The target is a toxin-antitoxin system protein from Sulfurimonas sp., possibly a single domain of it. The binding site joins a helix near its N terminus to neighboring strands and loops, and the binder is a three-helix minibinder of 86 residues.

Target sequence: MNLNQLITQLFDKWNIVKQKSHFHQKIIGIKERDIVFVRMGQNVGYEQDGKGDEFLRPVVIMKKFNKNMFLGLPLTTKKKENIYHYEFTYTNKSKNDITNSAILSQVKMFDTKRVKYKSGVMNINDFKTMYEKFVKVTRPEVVTSP

Starting binder: MEIIKIVIERLEIIEELLDKVSEKSKQKLGGLQQKFEDYFEELFDTAMLGEGEETMKKMEKILEKMLKIALDIQAFLEKQIEKESN

This is the structural model for those sequences.
């Protein structure tokens, strides 16, 4: 069992404890450029409704469509030179600088209820540059015609 | 990492103890629970630093603090259960 799975198990147990003790849990407000940890599920279809390994992954919010849904890009600290990666650095709540990459090809819609923790905020200049790169690398060939 | 499993086991015990105490006793846990929550946020932040030995040592130290808080919560609840049974 890997470290992320163990941390996720600890997180789940802690949430049960918080619920039983009626510890006040804040609603996590989210906005564009927020870097949040979300619960990732792998369940698809009925036959795969068994427990896949759920885990917490960091995601940068590109666009909040409404109170229930947002578009986000998963982040990775693994270094890869890839046209679908955008490398940037942000400072988390613990005052550590994190260098990571947004995985532009893995854009995903998320339910806002999947957000479990706000880690930081992407600076505006990186966010604008990342968005421009996202548009470029996802533009279909028919759209790029002169 | 073995310490994560130990903290999970403490939380399982705490979960059971919470069924046996008054709401008033639960309200007295807010400070300890907030400390546990704060360290958990630090754990998430530290996990993003990579997979190196230095990061693992930092995470282990954070988990040790979380374990101490969990033990304090357990001890408090056990004391309250005894007090409330009479």

Every structure and binding outcome here is a prediction, with no experiment behind it. Each variant is compared with the parent sequence, the best design up to that point, and all mutations are in the binder.

Is E15A/E37Q/M48Q a predicted upgrade over the parent sequence?

Result: Yes, it's an upgrade, and it becomes the parent. In helix 2, Gln48 keeps methionine's packing on target Phe37 and Ile98 and adds hydrogen bonds to Tyr90 and Asn92, so an amide seems to suit this partly polar patch. Gln37 still hydrogen-bonds to target Trp14 and trades a salt bridge with Lys18 for a hydrogen bond. In helix 1, Ala15 gives up salt bridges to target Lys13 and Lys20, though binder Glu12 now pairs with Lys13. No mutation can be credited alone.

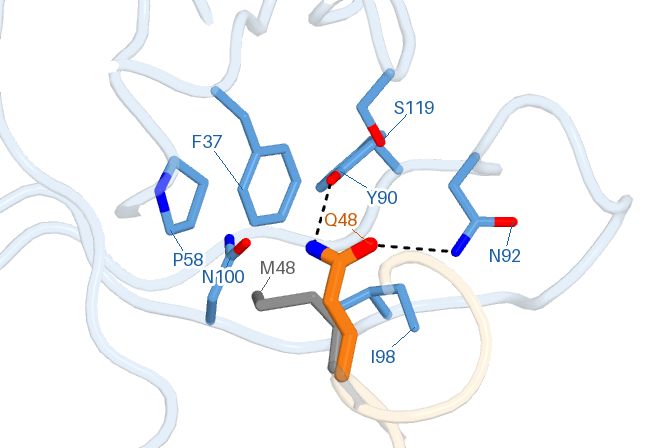
M48Q near target Phe37, Tyr90, Asn92 and Ile98, with the old side chain gray, the new one orange and target residues blue. Only one of the repeated predictions is pictured each time, with dashes for its possible hydrogen bonds; a bond that most other predictions lack is treated as absent in the text.

Classify predicted binding for I14Q/Q34V/D45N as increased, decreased or unchanged.

Result: Greatly decreased, with no reliable placement on the target. In the parent, Asp45 in helix 2 hydrogen-bonds to target Asn92, Ser94, Tyr117 and Ser119. Asparagine swaps an acceptor for a donor, which may upset that network. Ile14 and Gln34, which lay against target Val17 and Phe23 respectively, could also matter.

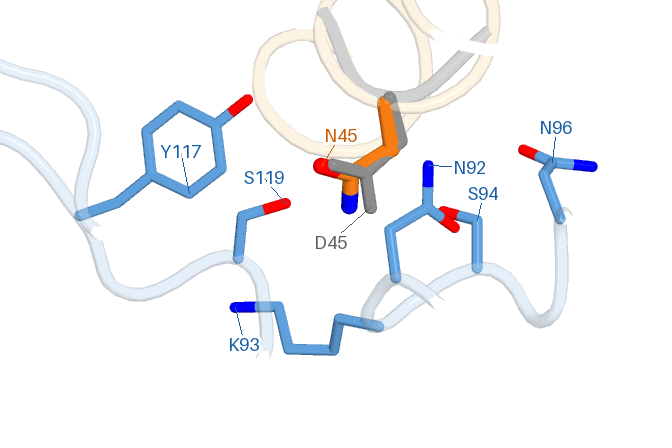
D45N overlaid on the parent's pose, near target Asn92, Ser94, Tyr117 and Ser119.

Choose a label for the predicted effect of Q34M/F36M/F40M: beneficial, detrimental or neutral.

Result: Strongly detrimental. These helix 2 positions keep their target partners: Phe23 for Met34, Trp14 for Met36, and Leu10, Phe11 and Trp14 for Met40. Flexible methionines may fit this aromatic surface less snugly than flat rings do. Binder Glu41 also loses its salt bridge to target Lys93.

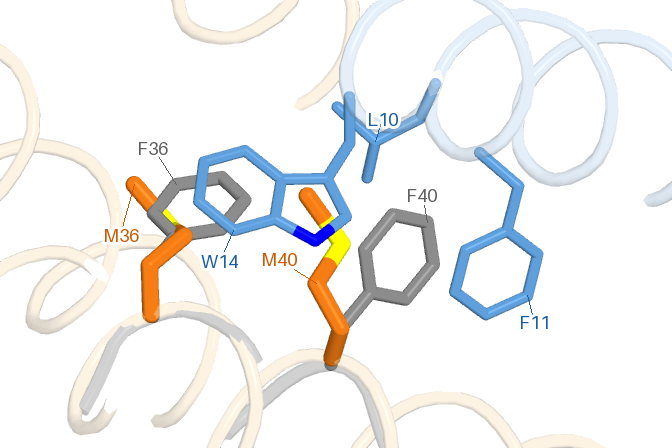
F40M and F36M near target Leu10, Phe11 and Trp14, with the parent overlaid on the new pose.

Is the F36V/E41S/E51L variant predicted to bind more strongly or more weakly?

Result: Much more weakly, and its position is uncertain. Valine offers target Trp14 less surface than Phe36 did, and serine cannot recreate Glu41's salt bridge to target Lys93. Either could contribute, as could replacing the loop residue Glu51 beside target Leu3.

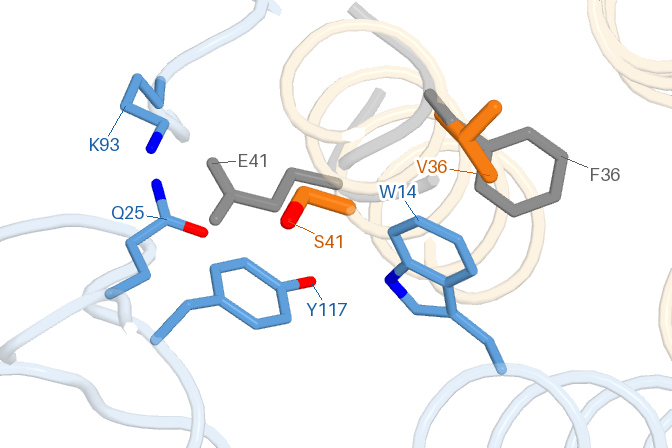
E41S and F36V overlaid on the parent's pose, near target Trp14, Lys93 and Tyr117.

Say whether L18S/F40Y hurts or helps predicted binding.

Result: It hurts badly, leaving no dependable model of the complex. Leu18 in helix 1 covered target Val17, Lys20 and Ser21, which small serine probably cannot do. Tyr40 keeps a ring but may push a hydroxyl into the nonpolar patch around target Leu10 and Phe11.

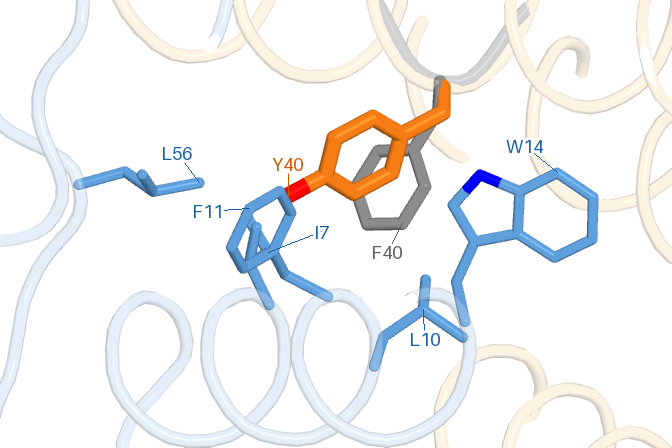
F40Y overlaid on the parent's pose, near target Leu10, Phe11 and Trp14.

Does F44T/L49F/L63Q upgrade the parent's predicted binding?

Result: No, it's a large downgrade, with no trustworthy pose. Phe44 in helix 2 sat among target Ile7, Phe11, Leu56 and Tyr117, a hydrophobic setting that may suit polar threonine poorly. Phe49 adds bulk where leucine met target Asn96 and Ile98. Leu63 only grazed target Leu10, but glutamine there might loosen the binder's own core.

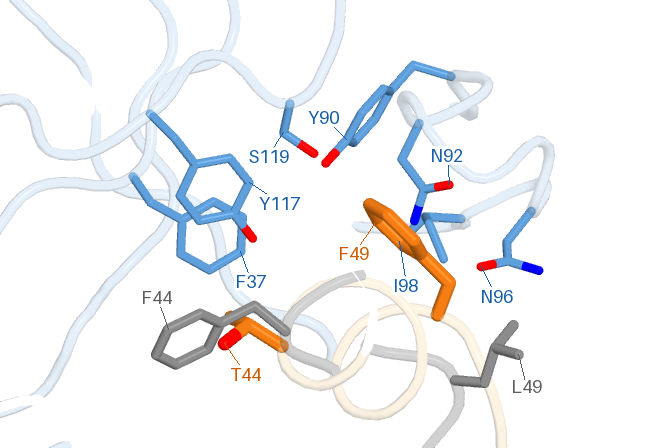
L49F and F44T overlaid on the parent's pose, near target Phe37, Asn96, Ile98 and Tyr117.

Does L11F/L18Q/L43Q increase predicted binding, decrease it or leave it unchanged?

Result: It decreases it sharply, and the binder finds no clear placement. Leu11 in helix 1 nestled against target Lys13, Trp14 and Val17, where a ring may be too bulky. Leu18 again turns polar beside target Val17, as does Leu43 at the fringe of target Leu10, so hydrophobic packing plausibly suffers.

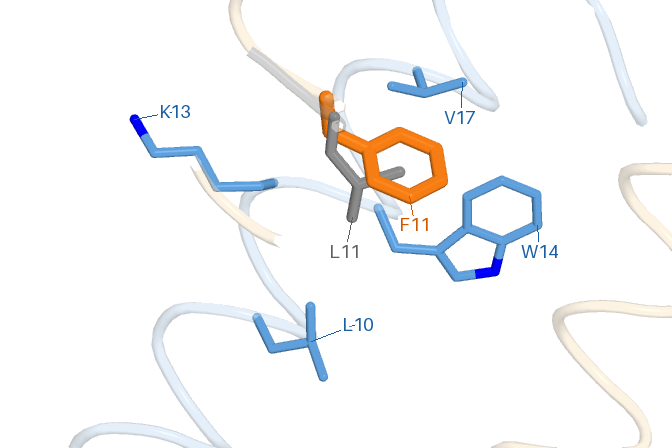
L11F overlaid on the parent's pose, near target Lys13, Trp14 and Val17.

Is E42R/L43G/L49Y predicted to be beneficial, detrimental or neutral?

Result: Detrimental. None of these helix 2 residues now touches the target consistently, so Leu49's packing on target Asn96 and Ile98 is gone. Binder Phe40 and Phe44 lose target Trp14 and Phe11 respectively, and Asp45 loses a backbone hydrogen bond to target Asn92. This suggests that the helix shifts, perhaps because glycine destabilizes it or tyrosine fits poorly.

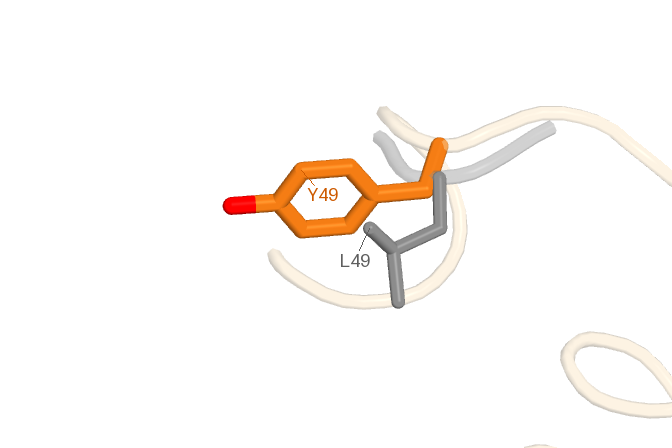
L49Y, with the parent overlaid on the new pose and no target residue close enough to draw.

Pick the word for the predicted binding of Q34L/L43W/F44M: stronger or weaker?

Result: Weaker by far, with an unresolved binding mode. Tryptophan may crowd the spot where Leu43 brushed target Leu10. Met44 stays hydrophobic but changes the shape presented to target Phe11 and Tyr117, and Leu34 alters the residue facing target Phe23. Their effects cannot be separated.

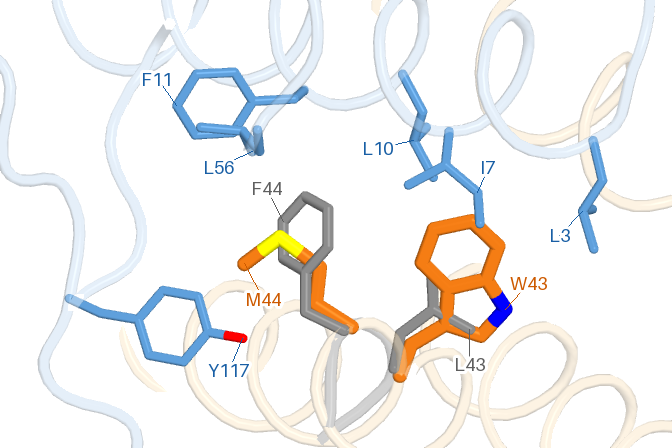
F44M and L43W overlaid on the parent's pose, near target Ile7, Leu10, Phe11 and Tyr117.

Is I8F/A15E expected to help or hurt binding?

Result: It hurts greatly, and no convincing complex forms in the model. Ile8 in helix 1 rested on target Gln9, Leu10 and Lys13. Because the starting design accommodated Glu15, the rigid ring at position 8 is the likelier cause.

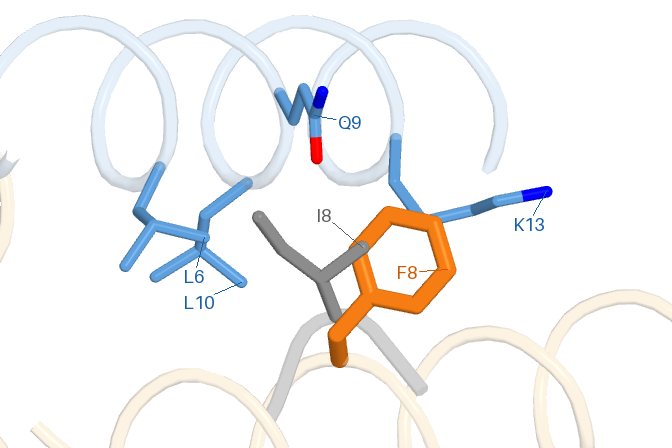
I8F near target Leu6, Gln9, Leu10 and Lys13.

Is I8M/Q34M an upgrade in predicted binding?

Result: Yes, it's an upgrade, and both mutations carry forward. Met8 keeps target Gln9, Leu10 and Lys13 as partners, and Met34 stays on target Phe23. Flexible nonpolar chains may mold better to these surfaces, although the nearly unchanged contacts explain little. Q34M also appeared in Q34M/F36M/F40M, which points to the phenylalanine replacements as that variant's problem.

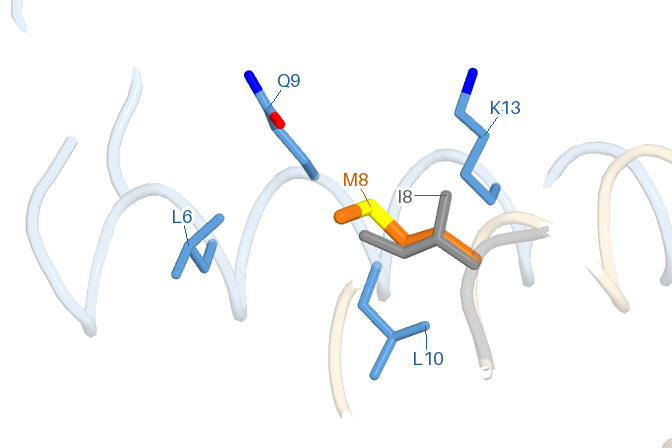
I8M near target Leu6, Gln9, Leu10 and Lys13.

Classify the predicted effect of K5Y/F44I on binding: increased, decreased or unchanged.

Result: Greatly decreased, without a credible pose. Lys5 in helix 1 only skimmed target Leu6, and tyrosine puts a large, uncharged ring there. Ile44 is smaller than the phenylalanine that reached target Ile7, Phe11, Leu56 and Tyr117. This pair alone cannot show which change matters.

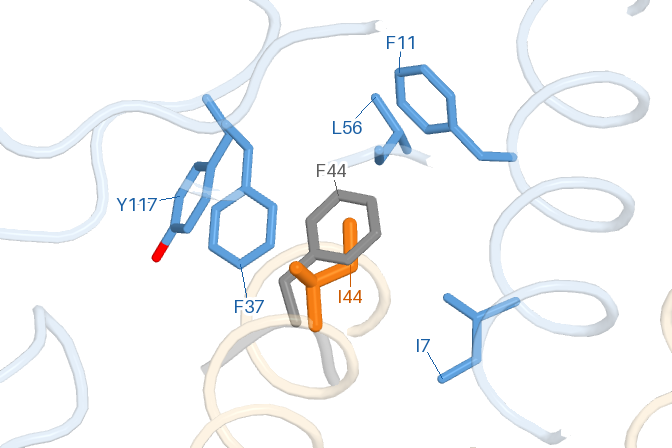
F44I overlaid on the parent's pose, near target Ile7, Phe11, Leu56 and Tyr117.

Which label fits S25T/K35R in the predictions: beneficial, detrimental or neutral?

Result: Strongly detrimental, and the binder cannot be placed with confidence. Both helix 2 changes are conservative, and neither original residue had a lasting target contact, so the contacts do not explain this outcome.

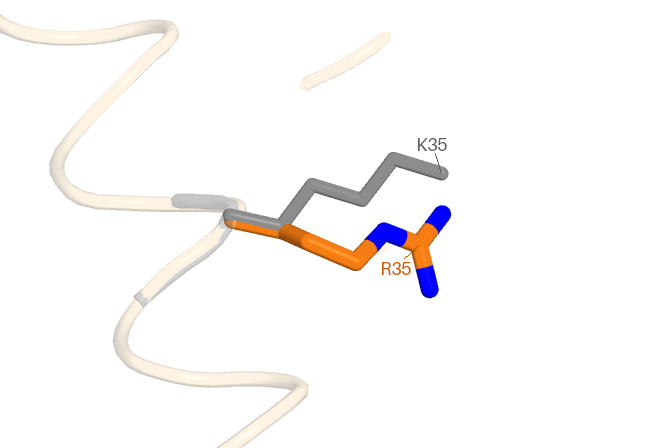
K35R overlaid on the parent's pose, with no target residue close enough to draw.

Is predicted binding stronger or weaker with K5Y/M34L/F44I?

Result: Much weaker, again with no settled pose. Leu34 puts a branched side chain where methionine met target Phe23. Since K5Y/F44I fares as badly without it, this says little about leucine.

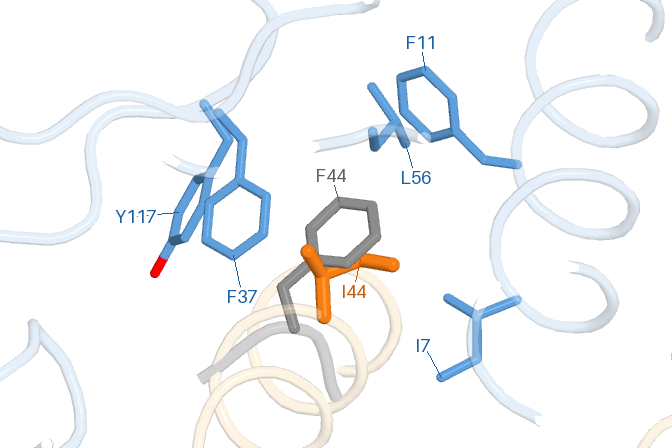
F44I overlaid on the parent's pose, beside target Ile7, Phe11, Leu56 and Tyr117.

Say whether K5Y/F44I/E64R helps or hurts binding in the model.

Result: It hurts severely, and the placement remains doubtful. Glu64 in helix 3 had no regular target partner, and reversing its charge does not rescue the other two mutations.

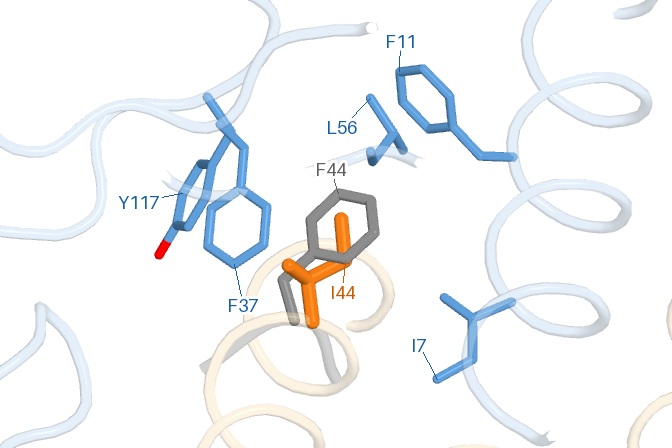
F44I overlaid on the parent's pose, among target Ile7, Phe11, Phe37 and Tyr117.

Is E23D/F44I/M59A a predicted upgrade over the parent sequence?

Result: Yes, it's an upgrade, and it becomes the parent. Ile44 keeps target Tyr117 and gains Phe37 while leaving Ile7, Phe11 and Leu56. Asp23 loses the hydrogen bond to target His22, and Ala59 in helix 3 gives up methionine's contacts with target Leu3 and Ile7. Binder Ile4 now reaches target Ile7, while Ala47 and Glu51 engage target Leu3, so smaller side chains may let the surfaces settle differently. The earlier F44I variants all carried K5Y, so either Tyr5 was the liability or Ile44 needs its new companions.

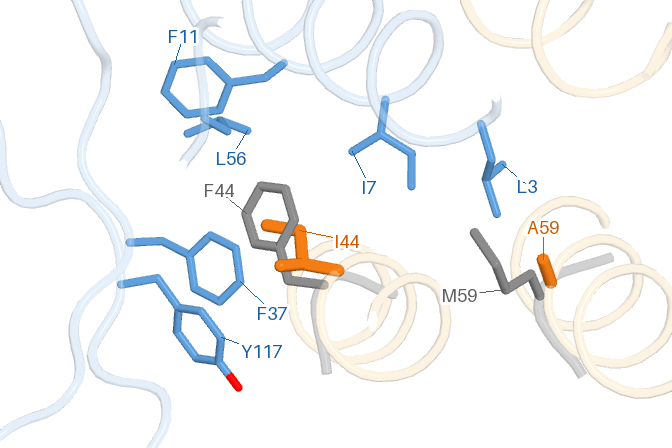
F44I and M59A near target Leu3, Ile7, Phe37 and Tyr117.

This last variant is the best overall, with a confidently modelled interface and predicted binding far better than the starting design's.

Final binder: MEIIKIVMERLEIIAELLDKVSDKSKQKLGGLQMKFQDYFEELIDTAQLGEGEETMKKAEKILEKMLKIALDIQAFLEKQIEKESN

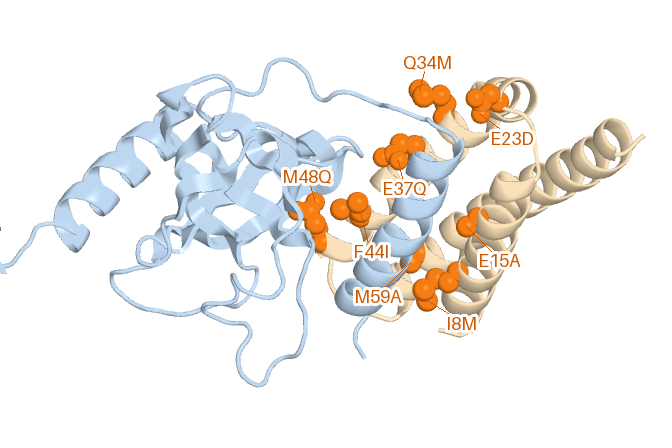
The final complex, with the target pale blue, the binder pale orange and side chains that differ from the start as orange spheres.

The predictions favor a hydrophobic face against the target's N-terminal helix. Binder Met8, Leu11, Ile14 and Leu18 follow it from Leu10 to Val17, Phe36 and Phe40 supply rings for target Trp14 and Phe11, and Met34 covers target Phe23. Toward the target's strands, binder position 44 takes a hydrophobic residue, either phenylalanine or, in a suitable background, isoleucine, and Leu49 rests on target Ile98.

Around this packing, the favored design places matched polar groups: binder Asp45 at target Asn92, Ser94 and Tyr117, Gln48 at Tyr90 and Asn92, and Gln37 at Trp14 and Lys18. Its acidic Glu12, Asp19 and Glu41 pair with target Lys13, Lys20 and Lys93 respectively.

The predictions disfavor variants with aromatic rings at binder positions 5, 8, 11 or 49, polar residues at 18 or 44, or replacements for Phe36, Phe40, Leu43 or Asp45. Since the mutations always come in groups, each of these preferences is an inference.